Engineer: The binder covers a hydrophobic patch, rimmed with arginines, on the bacterial putative sulfur carrier protein CysO.

The target sequence is: MAVEVRIPTILRTYTGGAKAVAGDGGTLAEVIDDVESRHPGLKARLVEEAGLRRFVNVYVNDEDVRFTGGLGAPTADGDVVVVLPAVAGGC

The starting minibinder is: SRYVLLEYIPMLLSMLNPGASDKSIEDNAEKIYNELKKKYPGKSDLEILKILYPDDYEDIKKVI

Backbone model:
Amino acid sequence: MAVEVRIPTILRTYTGGAKAVAGDGGTLAEVIDDVESRHPGLKARLVEEAGLRRFVNVYVNDEDVRFTGGLGAPTADGDVVVVLPAVAGGC
Amino acid sequence: SRYVLLEYIPMLLSMLNPGASDKSIEDNAEKIYNELKKKYPGKSDLEILKILYPDDYEDIKKVI
């Protein structure tokens, strides 16, 4: 069972209209690379040279990856990855 | 957050314009935000998000 990656609506053109895609990997970085191999163009919309894009964040099983290793955050089969805005200055 | 659109719009702009500077994204996001608040008077940021991007709203709602 792979990792489910939920894609923001604006990026559905890269997935053929699917809201979610499957990716294999033991870390978020590996999962994103696998997703890119299946849906070319997605990685550049999420990742830049310094890691996740400035205004982009990711949750793995409802945990903010900024606290679990960023792109190195561990993933396992059955996990759900959600791409969400980075909270700048929150409440 | 009551300002969820000010967090969401920069994400969209960054994804759509990978080469854009942080300042350009922030400036354009502020303009878009102000236009949305004018278009949807009396509606909260979350209500506007639900109207425009209901699937993304559902995912964001789970973590706020």
């Amino acid at each position: 069972m792979a990792v489910e990656v939920r894609i923001p609506t604006i990026l559905r053109t890269y997935t053929g209209g699917a809201k979610a895609v499957a990716g294999d990997g033991g870390t978020l970085a590996e999962v994103i690379d696998d997703v890119e191999s299946r849906h070319p163009g997605l990685k550049a919309r999420l990742v830049e040279e310094a890691g996740l894009r400035r205004f982009v964040n990711v949750y793995v099983n409802d945990e903010d990856v900024r606290f679990t290793g960023g792109l190195g955050a561990p993933t396992a089969d059955g996990d759900v990855v959600v791409v969400l805005p980075a909270v700048a200055g929150g409440c | 957050s009551r300002y969820v659109l000010l967090e969401y719009i920069p994400m969209l702009l960054s994804m759509l314009n990978p080469g854009a500077s942080d300042k350009s994204i922030e400036d354009n996001a502020e303009k878009i935000y102000n236009e949305l608040k004018k278009k949807y008077p009396g509606k909260s940021d979350l209500e506007i998000l639900k109207i425009l991007y209901p699937d993304d709203y559902e995912d964001i709602k789970k973590v706020i």

Analyst: Binder helix 1 lies across target I10, F55 and P85, helix 2 meets target R54, and helix 4 faces target R6 and R12. Nothing here has been made or tested; all structures and outcomes are predictions.

Engineer: What about I to V at position 25 and D to E at position 59?

Analyst: The modelled interface improves, and both swaps enter the baseline. Binder V25 still rests on target F55, while binder E59 keeps the salt bridge to target R6, perhaps reaching it more comfortably.

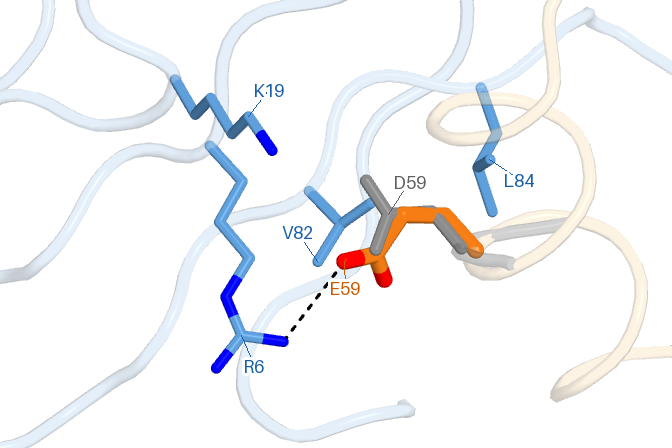
D to E at position 59 near target R6 and V82, with the old side chain gray, the new orange and target residues blue. Throughout, dashed lines are the polar contacts of just the one model drawn; some don't hold up in repeat predictions, and the text doesn't count them.

Engineer: In helix 1, E to V at position 7 and S to E at position 14?

Analyst: That scores far below the baseline. Valine shifts the contact from target V87 to A88. Glutamate lies against target F55 without serine's hydrogen bond to target R53, a loss that may matter.

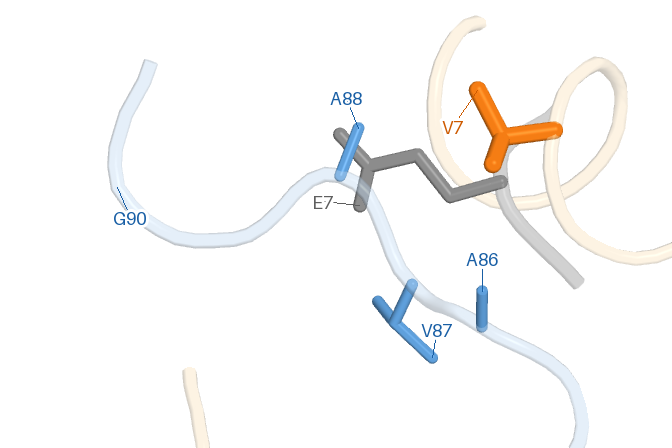
E to V at position 7, near target V87 and A88.

Engineer: I to A at position 60 and I to V at position 64?

Analyst: The modelled interface deteriorates sharply. Binder I60 covers target L84 and P85, whereas alanine only grazes L84. Position 64 has no lasting contact either way, so lost packing is the likelier cause.

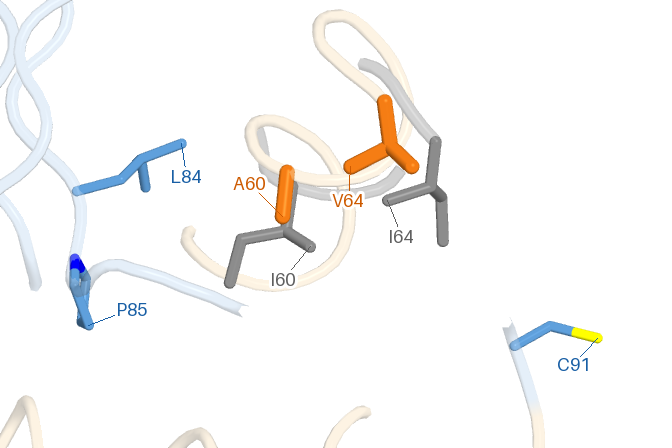
I to A at position 60 and I to V at position 64, with target L84 and P85.

Engineer: E to D at position 7, M to F at position 11, M to I at position 15 and I to Q at position 64?

Analyst: Together they are predicted to be helpful, and all carry forward. Aspartate adds a hydrogen bond to the target A88 backbone. Phenylalanine keeps target L84 and P85 and adds P8, V56 and V83, plausibly filling the patch better. Isoleucine retains target I10 and L11 but touches less than methionine; glutamine stays clear.

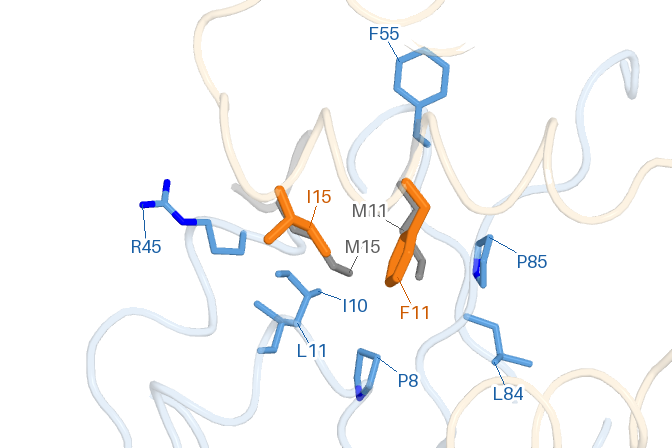
M to F at position 11 and M to I at position 15, with target P8, I10 and P85.

Engineer: In helix 4, D to K at position 55 and E to D at position 59?

Analyst: This trial scores far lower. Salt bridges to target R12 and K19 give way to a lysine that probably repels R12, and the shorter aspartate hardly reaches target R6.

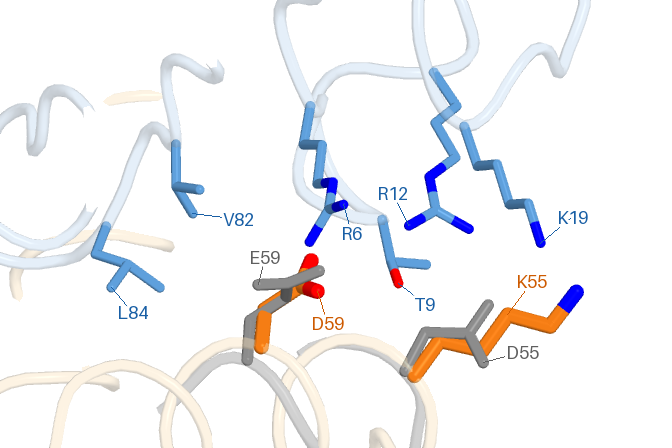
D to K at position 55 and E to D at position 59, with target R6, R12 and K19.

Engineer: P to A at position 10 and D to W at position 22?

Analyst: The pair scores above the baseline and replaces it. Alanine keeps proline's contact with target F55 and may steady helix 1. Tryptophan gives up a salt bridge to target R54, but its broad ring lies against R54 and F55, which may compensate.

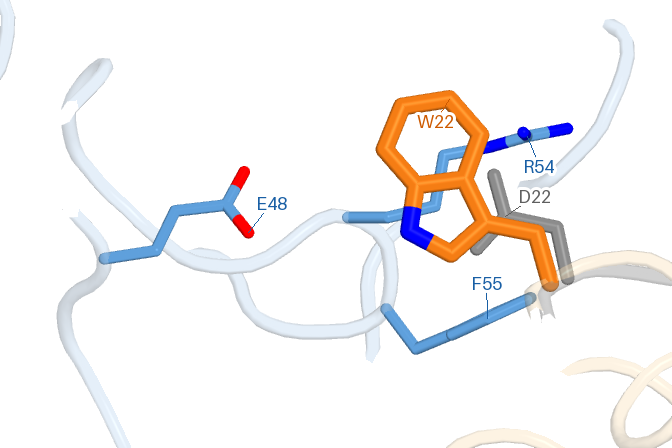
D to W at position 22, beside target R54 and F55.

Engineer: R to D at position 2 and I to T at position 15?

Analyst: They are predicted to be very harmful, and the binder sits differently. Isoleucine's packing against target I10, L11 and R45 gives way to a threonine hydrogen bond with target N57. Position 2 has no stable contact, suggesting that binder I15 is a hydrophobic anchor.

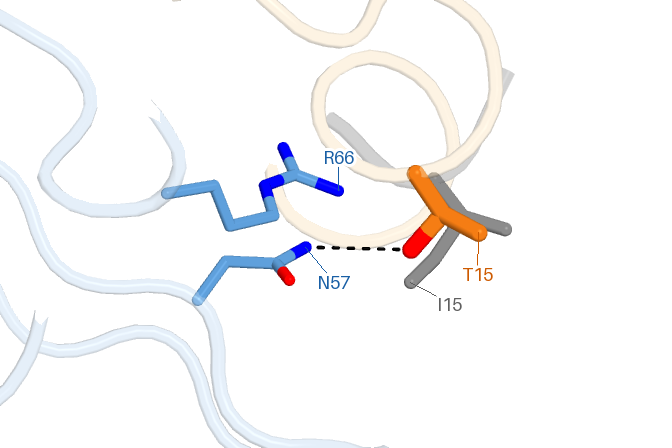
I to T at position 15, with the old binder laid onto the new pose, near target N57 and R66.

Engineer: In the loops, S to L at position 1 and P to D at position 18?

Analyst: The modelled interface deteriorates greatly. Leucine loses serine's faint touch on target V87. Aspartate gains salt bridges to target R45 and R53, but hydrogen bonds to R53 from the position 18 backbone and binder S14 disappear. Proline may hold a useful loop shape.

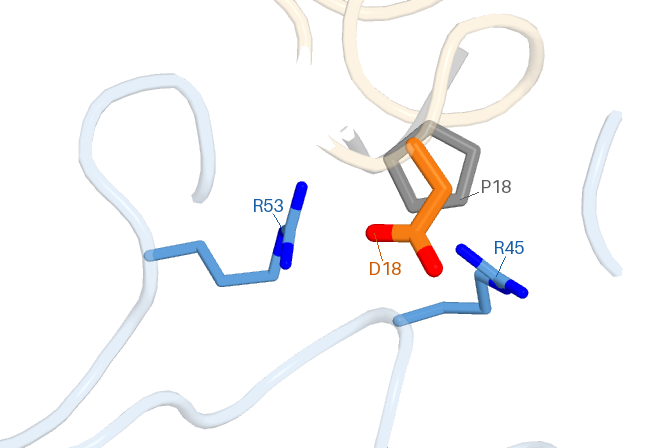
P to D at position 18, with target R45 and R53.

Engineer: S to G at position 14 and E to M at position 59?

Analyst: The result falls far below the baseline. Glycine keeps only the backbone hydrogen bond to target R53 and may loosen helix 1. Methionine touches target P8, V82 and L84 but cannot pair with the charge of R6.

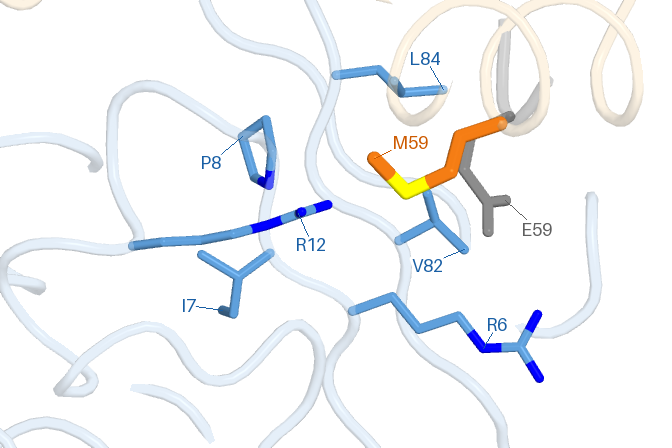
E to M at position 59, near target R6, P8, V82 and L84.

Engineer: D to V at position 7 and E to Y at position 59?

Analyst: These swaps are predicted to be strongly harmful. Both side chains still touch the target, but the hydrogen bond to its A88 and the salt bridge to its R6 vanish. Packing alone seems a poor substitute.

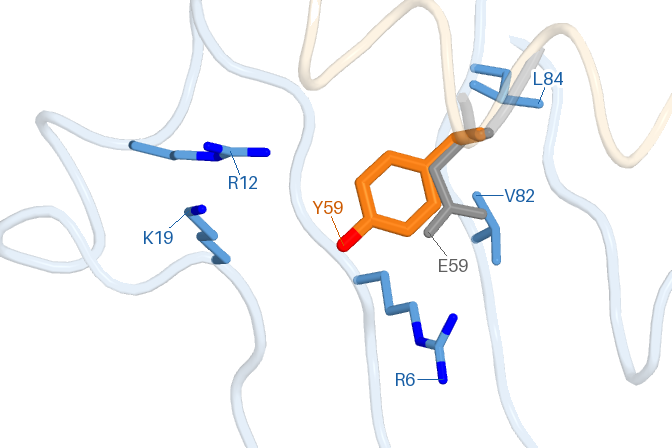
E to Y at position 59, beside target R6 and V82.

Engineer: R to Y at position 2, L to W at position 12, W to Y at position 22 and V to F at position 25?

Analyst: That scores much lower. Binder Y2 stays off the interface, and binder Y22 adds a hydrogen bond to target E48. The bulkier residues at 12 and 25 still meet target I10 and F55, but may nudge the helices, since hydrogen bonds to target R53 break.

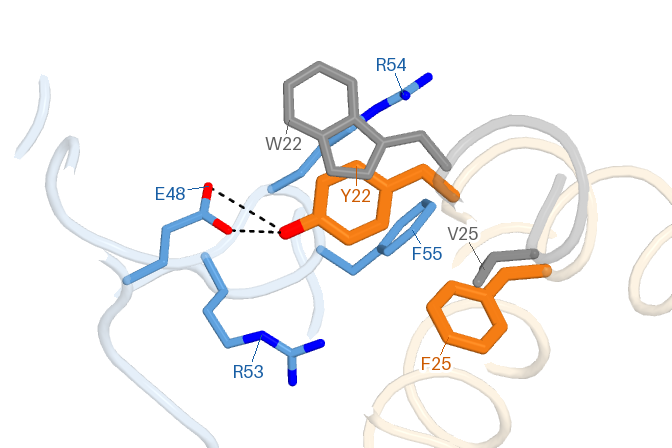
W to Y at position 22 and V to F at position 25, with target E48, R54 and F55.

Engineer: Y to D at position 8 and W to Q at position 22?

Analyst: The modelled interface deteriorates badly. Aspartate still touches target P85, and glutamine adds a hydrogen bond to target R54, yet binder S14 lets go of target R53. The aromatic rings may supply support that smaller polar groups cannot.

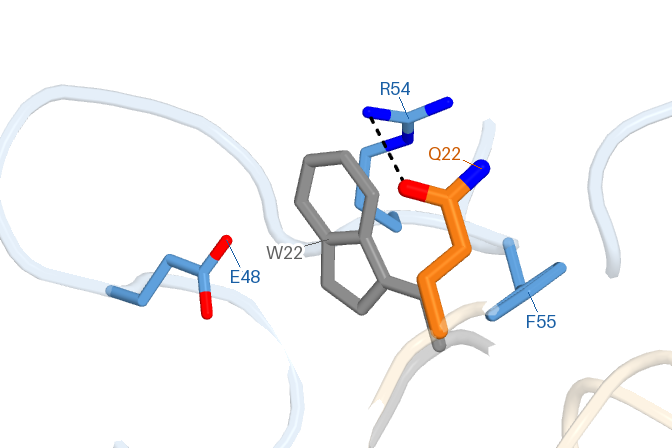
W to Q at position 22, near target R54 and F55.

Engineer: A to R at position 10 and E to D at position 59?

Analyst: This trial scores below the baseline. Arginine keeps target F55, and aspartate keeps the salt bridge to target R6, so the contacts don't explain the drop.

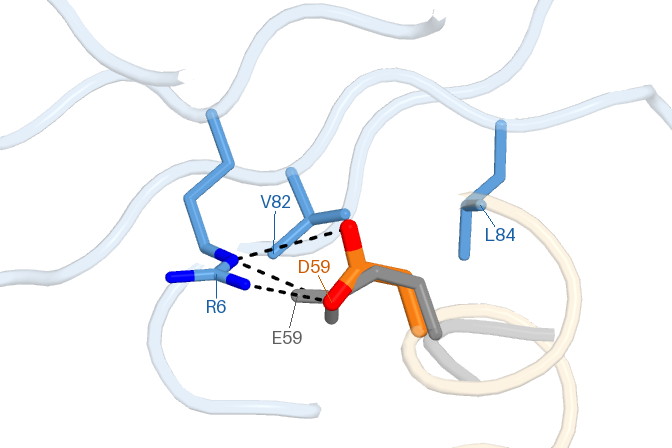
E to D at position 59, with target R6, V82 and L84.

Engineer: S to F at position 1, Y to I at position 8, V to F at position 25 and D to N at position 56?

Analyst: The set is predicted to be very harmful, and the binder cannot be placed reliably. In the baseline, binder D56 hydrogen-bonds to target T9 and pairs with target R12. Removing its charge is one possible cause.

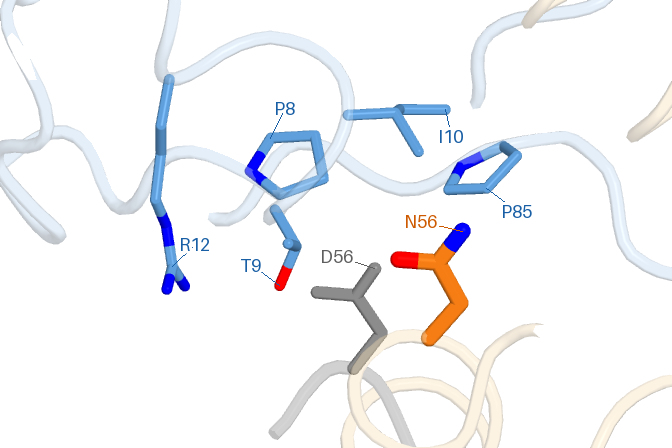
D to N at position 56, with target T9 and R12.

Engineer: Y to L at position 8, E to I at position 26, D to Y at position 56 and E to V at position 59?

Analyst: It scores far below the baseline, with a position too uncertain for reading contacts. The swaps remove the acids that pair with target R54, R12 and R6, which probably help orient the binder.

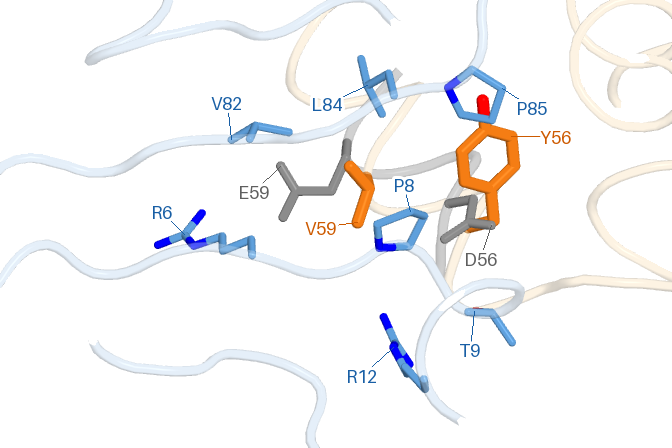
D to Y at position 56 and E to V at position 59, with target R6, T9 and R12.

Engineer: D to E at position 55 and E to L at position 59?

Analyst: The modelled interface deteriorates. Glutamate preserves the salt bridges to target R12 and K19. Leucine touches target R6 without pairing with its charge, making it the likelier cost.

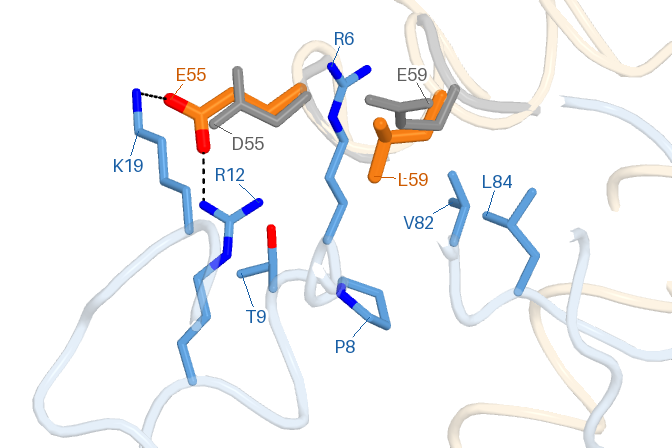
D to E at position 55 and E to L at position 59, with target R6, R12 and K19.

Engineer: R to V at position 2, D to V at position 7, P to E at position 18 and V to W at position 63?

Analyst: The combination scores far lower. Position 2 stays out of contact, while binder V7 loses the hydrogen bond to target A88. Glutamate trades a backbone bond with target R53 for a salt bridge with R45, and tryptophan leaves target L84 for D62. Their effects cannot be separated.

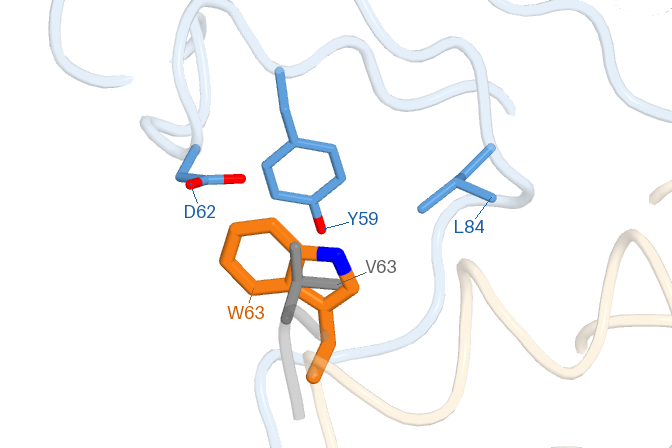
V to W at position 63, near target Y59, D62 and L84.

Engineer: W to Q at position 22 and D to L at position 55?

Analyst: Together they are predicted to be severely harmful. Glutamine hydrogen-bonds to target R54, but binder S14 again releases target R53. Leucine forfeits the salt bridges to target R12 and K19. Both losses may contribute.

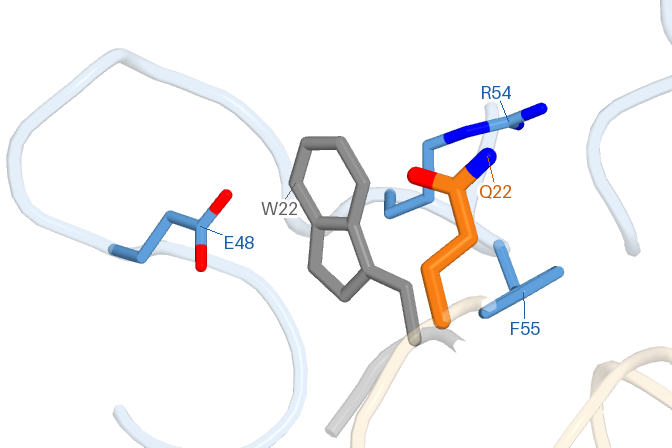
W to Q at position 22, with target E48, R54 and F55.

Engineer: Which design is best overall?

Analyst: The baseline that gains A10 and W22, which also carries D7, F11, I15, V25, E59 and Q64. It scores far above the start, with a confidently predicted interface.

Its sequence is: SRYVLLDYIAFLLSILNPGASWKSVEDNAEKIYNELKKKYPGKSDLEILKILYPDDYEEIKKVQ

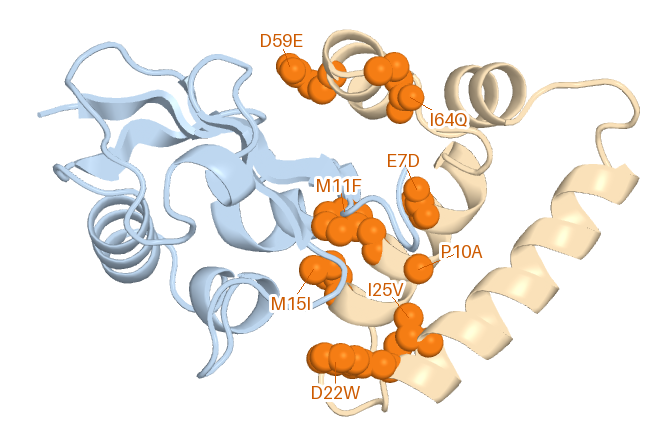
The final complex, with the target pale blue, the binder pale orange and side chains that differ from the start as orange spheres.

Engineer: What does this target want from a binder?

Analyst: No swap appears alone, so individual roles are inferred. The predictions favor a hydrophobic center, with binder F11 and I15 over target P8, I10 and L11, and binder I60 and V63 along target P85 and L84. Around target F55, they favor binder A10, an aromatic W22 and a compact V25.

At the rim, they favor binder acids: E26 for target R54, D55 and D56 for target R12, K19 and T9, E59 for target R6, and D7 for the target A88 backbone. Binder S14 and P18 supply hydrogen bonds to target R53. The predictions disfavor neutralizing or reversing those acids, shrinking position 60, making position 15 polar, and adding contacts at the expense of the bonds to target R53.